Designing a minibinder against a bacterial E2 family protein E

The surface that the binder covered on the bacterial E2 family protein E had three parts: a proline-rich loop, a neighboring helix bearing both charged and nonpolar side chains, and a glycine-containing turn at the end of another helix. The binder was a 71-residue pair of helices joined by an acidic loop. None of these binders was made or tested, and all structures and binding effects are predictions.

Target sequence: MLTDILLQEIAGLRDGGYKVELIEGDGFANIILDDYPLPPMYNKQSTRLLLRIPISYPNGNPDMFWTAPDLLCEDGRTPTNADSLEDHLGQQWRRFSWHPQGWNPSIGNLSMYLEFVNNGLARAVKSNQ

Starting binder sequence: SVIEILIIMIIILRRLLRRMERVLRAYANEEEDESEEEEDEEIQLMAQYIRLQRKAHRLKRMLERERKAQQ

Predicted complex (target, then binder):
């Protein structure tokens, strides 16, 4: 069952103007953000973004993130640590196998996790891994 | 008015985003070795670019709400 903390954080994302879908399944709260902005050098300016939040959140930390399967670097290269495609929620996704460092359940939140996602997206698109 | 303030903020933020994008593309075009400190600066700038794009999106939504409220 989802905690009040996670539900409040999702409401905060919606108040910030993002379209957020929440789908529970397989021990996760699956959060889909539409039109998530990307840094330069990707082949798109935005993507759908999937976060898989453990039911034990915030004690269980989220890991990795997923984008539209056709997200590539604008030069056609596969982003670093993102060569796997996975099926989730009846759709195909590109998995970014990036891992947050130093998750602290007492202060960790979705906004901080999205900063981790931003750093990962920035690192994954650079040409010299 | 609130609408005028939001429009000005969006214009300023869009100009900043364009400047940051030009800097980031200049980094990507350099073929020489980069130090770890320069790589970290680029990563931080890219992450900041994403945050500012999110803020621009939020301001556009706020502007639309204000325009609807004044029908």
């Amino acid at each position: 069952m989802l905690t009040d903390i996670l539900l409040q954080e999702i409401a905060g994302l919606r108040d910030g103007g993002y379209k957020v879908e929440l789908i529970e399944g397989d021990g996760f709260a699956n959060i889909i953000l539409d039109d998530y902005p990307l840094p330069p050098m990707y082949n798109k300016q935005s993507t759908r973004l999937l976060l898989r939040i453990p039911i034990s959140y915030p004690n269980g930390n989220p890991d990795m993130f997923w984008t539209a399967p056709d997200l590539l670097c604008e030069d056609g290269r596969t982003p670093t640590n993102a060569d796997s495609l996975e099926d989730h929620l009846g759709q195909q996704w590109r998995r970014f196998s990036w891992h947050p460092q130093g998750w602290n359940p007492s202060i960790g939140n979705l906004s901080m996790y999205l900063e981790f996602v931003n750093n990962g997206l920035a690192r994954a698109v650079k040409s010299n891994q | 008015s609130v609408i005028e303030i939001l429009i000005i903020m969006i214009i300023i933020l869009r100009r900043l985003l364009r400047r940051m994008e030009r800097v980031l593309r200049a980094y990507a075009n350099e073929e020489e070795d980069e130090s770890e400190e320069e790589e970290d600066e680029e990563i931080q700038l890219m992450a900041q670019y994403i945050r500012l794009q999110r803020k621009a999106h939020r301001l556009k939504r706020m502007l639309e709400r204000e325009r609807k409220a004044q029908q």

In the starting model, the binder's second helix ran from the target's Lys126, across Pro39 and Pro37, to Gly17. Its first helix reached the target's Pro40, Met41 and Glu74. Each step put mutations into the baseline, the best design up to that point, which was replaced only when a variant improved on it.

The first step, L24V/R25K/A28M, gave a variant predicted to bind the target far worse. On the binder's first helix, Leu24 had rested against the target's Pro40, Arg25 had formed a salt bridge with Glu74, and Ala28 had touched Met41. Valine has less reach, lysine presents its charge differently, and methionine needs more room. The variant could not be placed reliably, so it was unclear which change mattered.

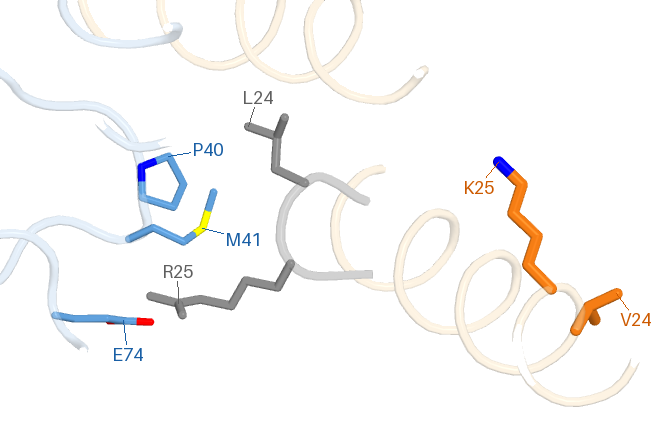
R25K and L24V, overlaid on the earlier pose near Pro40, Met41 and Glu74, with old side chains in gray, new ones in orange and target residues in blue. Each close-up shows one of several predicted models, with close polar atoms joined by dashes; a bond that most other predictions lack is treated as absent in the text.

In the Y49W/Q53R variant, predicted recognition of the target was much poorer. Both positions on the binder's second helix faced the target's proline-rich loop, Tyr49 lying against Pro39 and Pro40, and Gln53 against Pro37. Such a stiff loop may accommodate larger side chains poorly, but no dependable model of the complex emerged to check this.

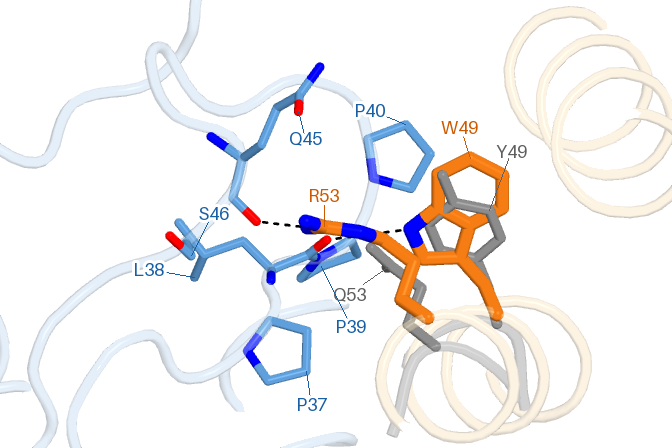
Y49W and Q53R beside the target loop from Pro37 to Pro40.

Against the baseline, M46R/R61Y was predicted to make a far poorer binder, again without a trustworthy pose. The binder's Met46 had sat among the target's Pro39, Met41 and Ala122, while Arg61 lay over Gly17. Putting a charge into the nonpolar patch around position 46 seemed the likelier problem, though the tyrosine could not be excluded.

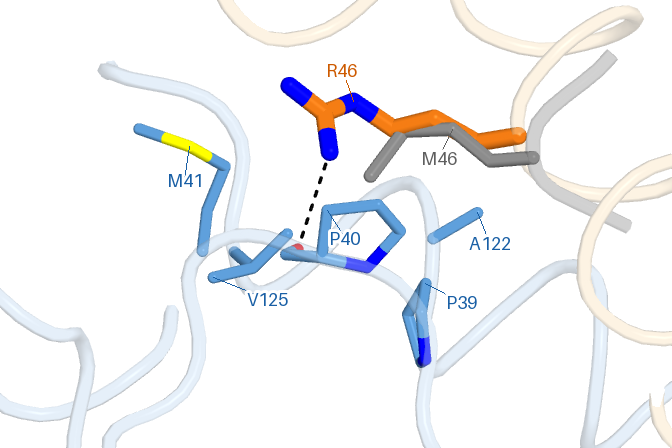
M46R among the target's Pro39, Met41, Ala122 and Val125.

The R25M/M46R/R54S variant was also expected to bind far worse, and its position on the target was uncertain. Besides repeating the arginine at 46, it removed the binder's charge opposite the target's Glu74 and shortened a side chain that had covered Tyr18 and Pro37. The repeat added to the suspicion about position 46 without isolating it.

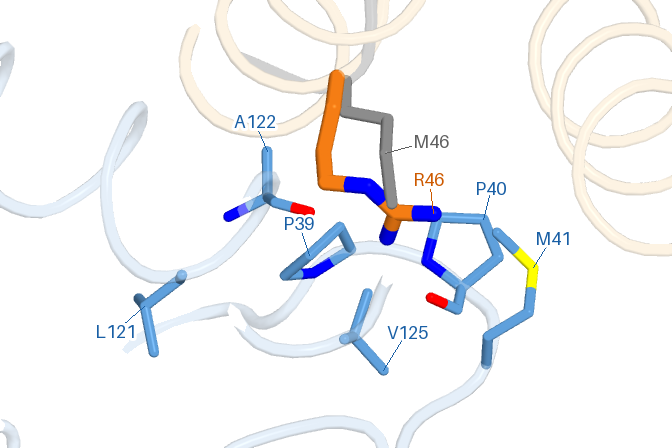
M46R, overlaid on the earlier pose, near the target's Pro39, Met41 and Ala122.

With E32P/A56I/R61H, predicted recognition was better, and this variant became the baseline. The binder's His61 lay against the target's Gly17, as the arginine had, while positions 32 and 56 made no lasting contact before or after. The binder's Glu34 even lost its salt bridge to the target's Lys126, so the contacts did not explain the gain. Proline might have stiffened the connecting loop, or isoleucine might have helped the binder's own packing.

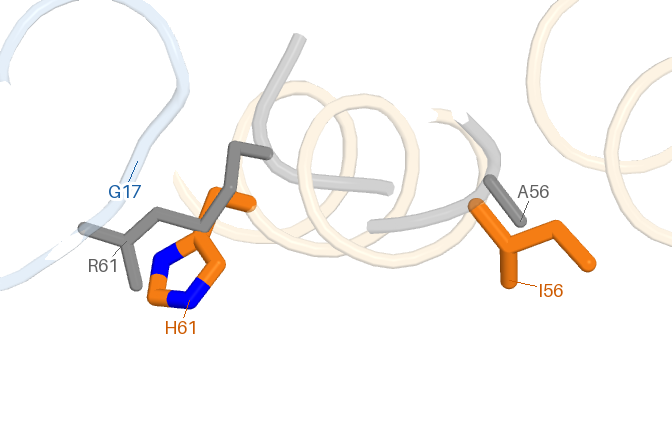
R61H and A56I, with the target's Gly17.

Against this new baseline, M46F/Y49R was predicted to leave a much poorer binder. The binder's Met46 had been contacting the target's Pro39, Ala122 and Val125, with Tyr49 covering Pro39 and Pro40. Phenylalanine is nonpolar but broad and rigid, and arginine gives up the aromatic ring that stacks well against prolines. Either could have disturbed the fit, and no reliable pose was available to distinguish them.

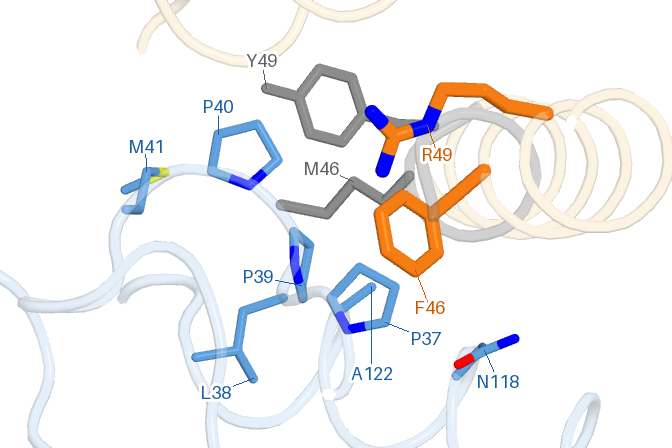
M46F and Y49R around the target's Pro39, Pro40 and Ala122.

The Y49F variant was predicted to bind worse. The binder's Phe49 met the target's Pro39 and Pro40 just as tyrosine had, so the contacts offered no explanation. Since only the hydroxyl had been removed, it presumably contributed something, perhaps by suiting a ring edge exposed to water or by strengthening the ring's interaction with proline.

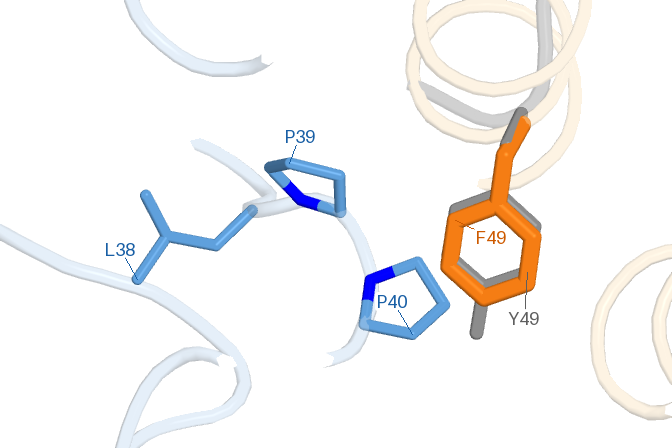
Y49F against the target's Leu38, Pro39 and Pro40.

In the L24F/E39W/H57Q variant, modelled recognition was poorer. The binder's Phe24 still reached the target's Pro40, while Trp39 leaned on Lys126, which Glu39 had only grazed, and Met46 now met that lysine too. The binder's His57 had hydrogen-bonded to the target's Gly17 backbone and lain against Gly17 and Tyr18, whereas Gln57 bonded to the Asp35 backbone and touched Pro37. Leaving the glycine turn may have cost more than the new contacts returned, although the three mutations were not separated.

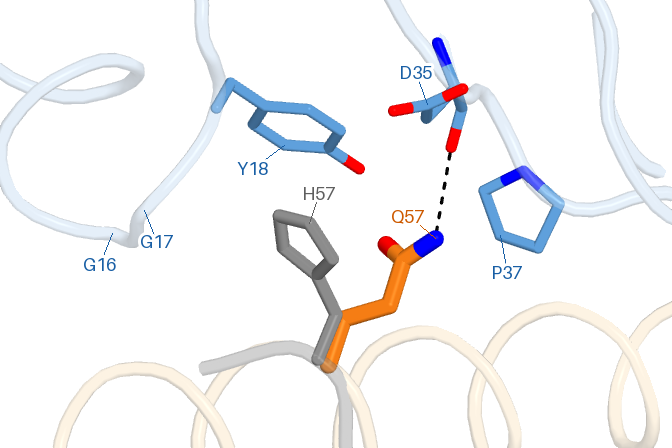
H57Q with the target's Gly17, Tyr18, Asp35 and Pro37.

Relative to the baseline, E21Y left predicted binding essentially unchanged and was not kept. Glutamate and tyrosine at this binder position both touched the target's Pro40. That two such different side chains served about equally suggested a permissive contact.

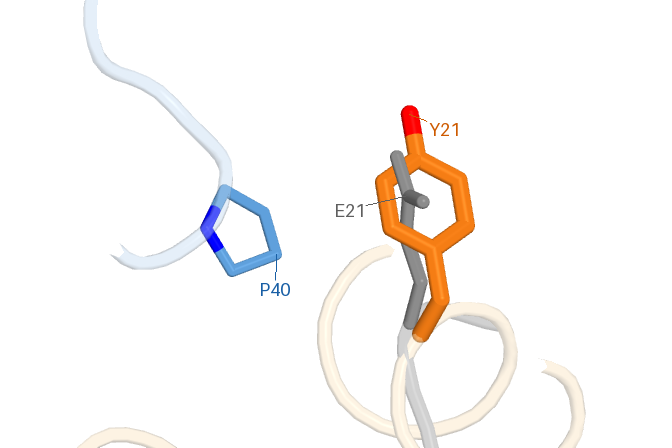
E21Y next to the target's Pro40.

The E42S variant was likewise expected to bind about as well as the baseline. The binder's Glu42 had lain along the target's Lys126 and formed a salt bridge with it, while serine scarcely reached it. Exposed ion pairs often contribute little because water competes for both partners, which may have been the case here. Glu42 stayed.

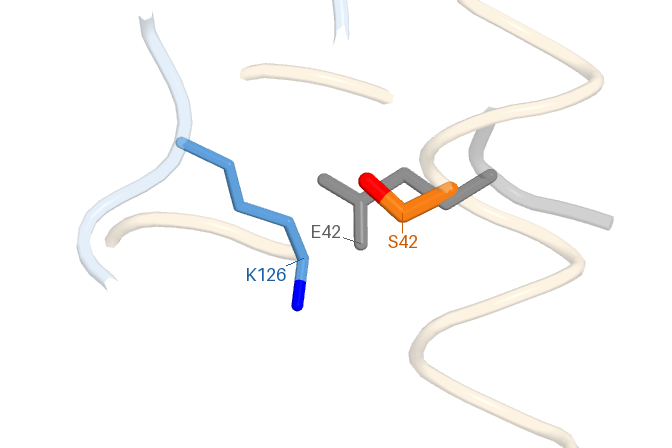
E42S opposite the target's Lys126.

In the R54L variant, predicted recognition was better, and it became the baseline. The binder's Arg54 had lain against the target's Tyr18, Tyr36 and Pro37. Leucine kept those neighbors, and a hydrogen bond involving backbone appeared between it and Tyr18. A compact nonpolar side chain probably suited this cluster of rings better than a long, flexible, charged one, and as a lone mutation it could be credited with the gain.

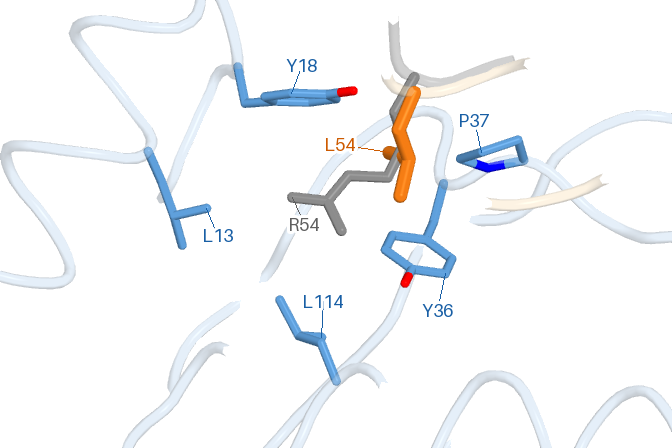
R54L among the target's Tyr18, Tyr36 and Pro37.

Against that baseline, L24S/R25H/R65L was predicted to give a far poorer binder. All three positions lost their target partners: Pro40 for Leu24, Met41 and Glu74 for Arg25, and Asp15 for Arg65, which had by then formed a salt bridge there. The binder's Glu21 and Ala28 also came off the proline-rich loop, and Met46 left the target's Val125. The first helix appeared to have disengaged, and a new contact between the binder's Ala47 and the target's Asn118 did not compensate.

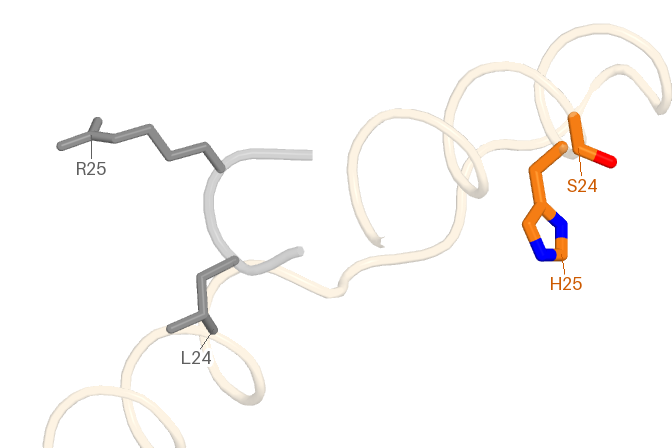
R25H and L24S, with the old binder overlaid on the new pose and no target residue near enough to draw.

The E39V/M46L variant was predicted to bind better and was carried forward. The binder's Val39 rested against the target's Lys126, where Glu39 had no persistent contact in the baseline. Leu46 kept methionine's partners on the target, Pro39, Ala122 and Val125, although the binder's Ile43 lost touch with Ala122. Valine may have suited the hydrocarbon stem of the lysine, and leucine may have filled the nonpolar patch with less flexibility to lose. Their separate shares were unknown.

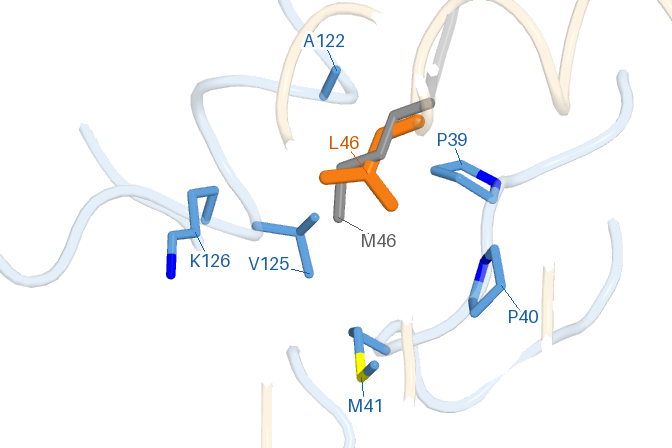
M46L with the target's Pro39, Ala122 and Val125.

In the I43W/R58W variant, computed recognition was much poorer. The binder's Ile43 had lain against the target's Arg123 and Lys126, whereas tryptophan met Asn119, Ala122 and Arg123. The binder's Glu34, which had regained its salt bridge, lost Lys126, as did Val39, and Leu46 lost Val125. Trp58 found no stable partner where arginine had just brushed the target's Gly16. The pattern suggested that the large ring at 43 had displaced this end of the binder.

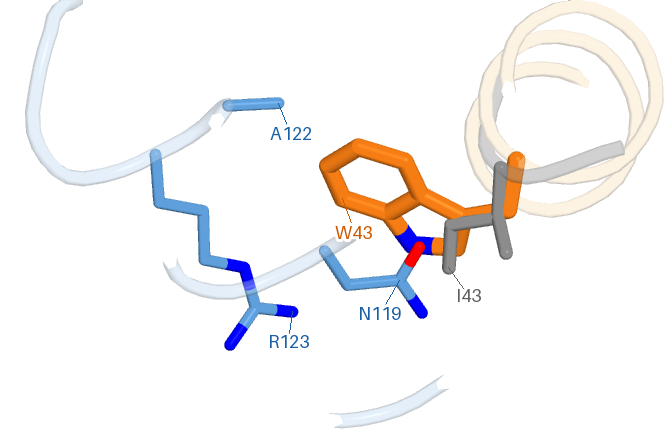
I43W, with the old binder overlaid on the new pose, beside the target's Asn119, Ala122 and Arg123.

Against the baseline, I43E/A47H/Y49L was predicted to leave a far poorer binder, with no dependable placement. Glutamate at the binder's position 43 might have paired with the target's Arg123 or Lys126, but it gave up the nonpolar surface that isoleucine laid against them. Histidine added bulk where Ala47 had touched the target's Asn119, and leucine removed the ring over Pro39 and Pro40. Any of these could have contributed.

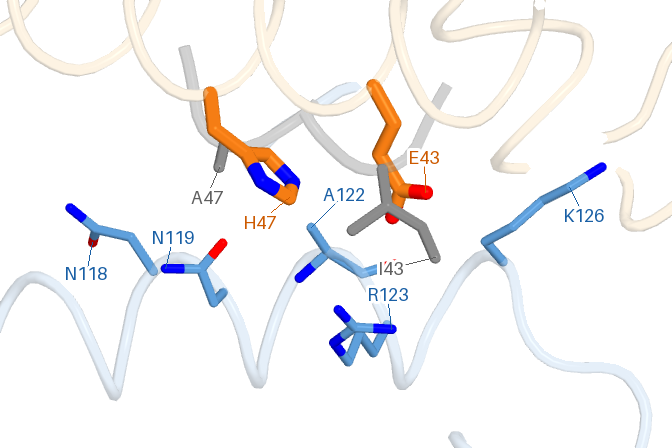
A47H and I43E, overlaid on the earlier pose, near the target's Asn119, Arg123 and Lys126.

The A47V variant was expected to bind about equally and was not adopted. Valine added the target's Asn118 to alanine's contact with Asn119. Meanwhile the binder's Leu46, Ile50 and Arg51 lost their packing against the target's Val125, Tyr36 and Glu115, respectively. The extra bulk seemed to trade contacts nearby for its own.

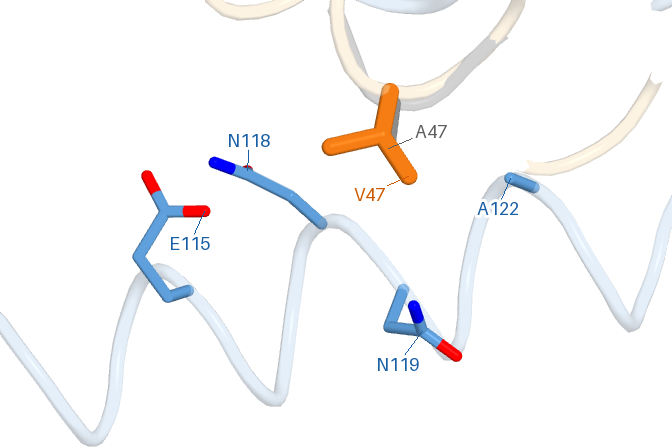
A47V facing the target's Asn118 and Asn119.

In the L24N/E31P variant, predicted recognition was far poorer. The binder's Asn24 left the target's Pro40 and only grazed Lys126, while loop position 31 made no sustained contact as either residue. The binder's Glu21 lost Pro40 to its neighbor Met20, and Arg25 lost both Met41 and Glu74. The first helix had apparently shifted, whether because of the polar side chain at 24 or the proline in the loop.

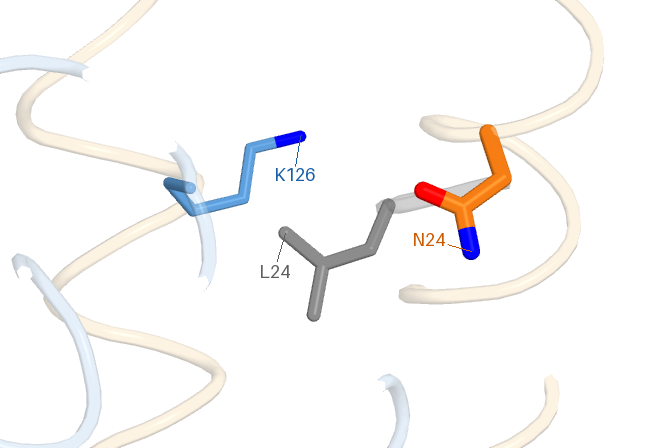
L24N, with the old binder overlaid on the new pose, near the target's Lys126.

Compared with the baseline, I43L was predicted to make a much poorer binder. This lone mutation only moved a branch in the side chain facing the target's Arg123 and Lys126, yet the complex could no longer be modelled with confidence. With no new contacts to inspect, the cause was uncertain. A need for isoleucine's particular shape would fit this result and those of the tryptophan and glutamate variants.

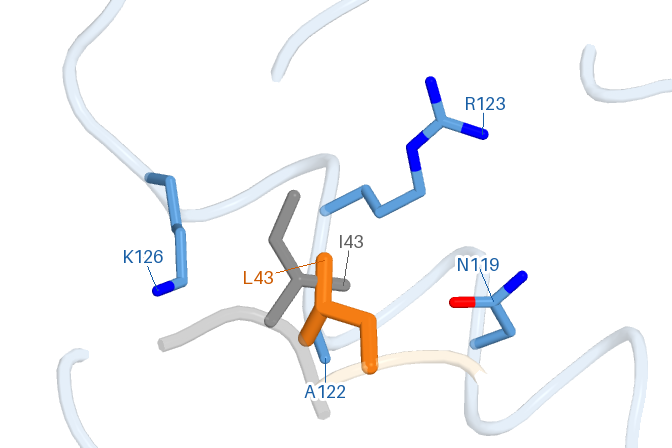
I43L beside the target's Ala122, Arg123 and Lys126.

The L24I/V39D variant was predicted to bind far worse. The binder's Asp39 exchanged valine's nonpolar contact with the target's Lys126 for a salt bridge, but Ile24 lost Pro40, as did Glu21, and Arg25 lost Met41 and Glu74. The binder's Ile8 and Leu46 now touched the target's Pro40, and Tyr49 reached Leu38, suggesting a rearranged interface. Either mutation might have caused it, though it echoed the losses in the variants with serine or asparagine at 24.

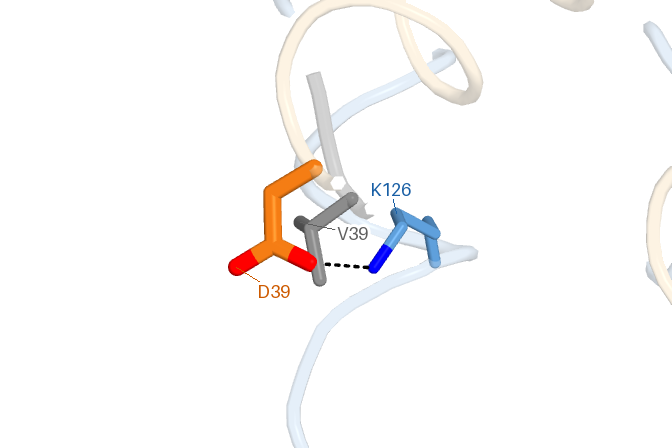
V39D opposite the target's Lys126.

The best design overall therefore carried E32P/E39V/M46L/R54L/A56I/R61H. It was predicted to bind far better than the starting design, and its interface was modelled with confidence.

Final binder sequence: SVIEILIIMIIILRRLLRRMERVLRAYANEEPDESEEEVDEEIQLLAQYIRLQLKIHRLKHMLERERKAQQ

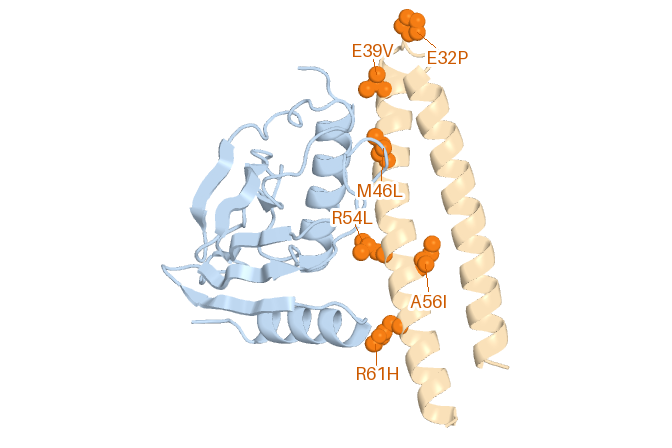
The final complex, with the target in pale blue, the binder in pale orange and the side chains that differ from the start as orange spheres.

The predictions favored a binder whose second helix presented closely fitting, mostly nonpolar side chains. That meant isoleucine at 43 against the target's Arg123 and Lys126, a flexible or branched nonpolar residue such as Leu46 between Pro39, Ala122 and Val125, and tyrosine at 49 over Pro39 and Pro40. Leucine at 54, against the target's Tyr18, Tyr36 and Pro37, was the one improvement traced to a single mutation. The binder's Ile50, never varied, bridged the target's proline-rich loop and the adjacent helix.

Around that core, the favored design kept Leu24 against the target's Pro40 and Arg25 paired with Glu74. Its His57 and His61 hydrogen-bonded to the target's backbone at Gly17 and Asp15, and Val39 lay along Lys126, though none of these was examined alone. Binder positions 21 and 42 were tolerant, and 47 accepted alanine or valine. The predictions argued against replacing Ile43 or Tyr49, even conservatively, and, less directly, against changing Leu24 or putting a charge or a ring at 46. An added salt bridge or a larger side chain did not pay when the surrounding fit was lost.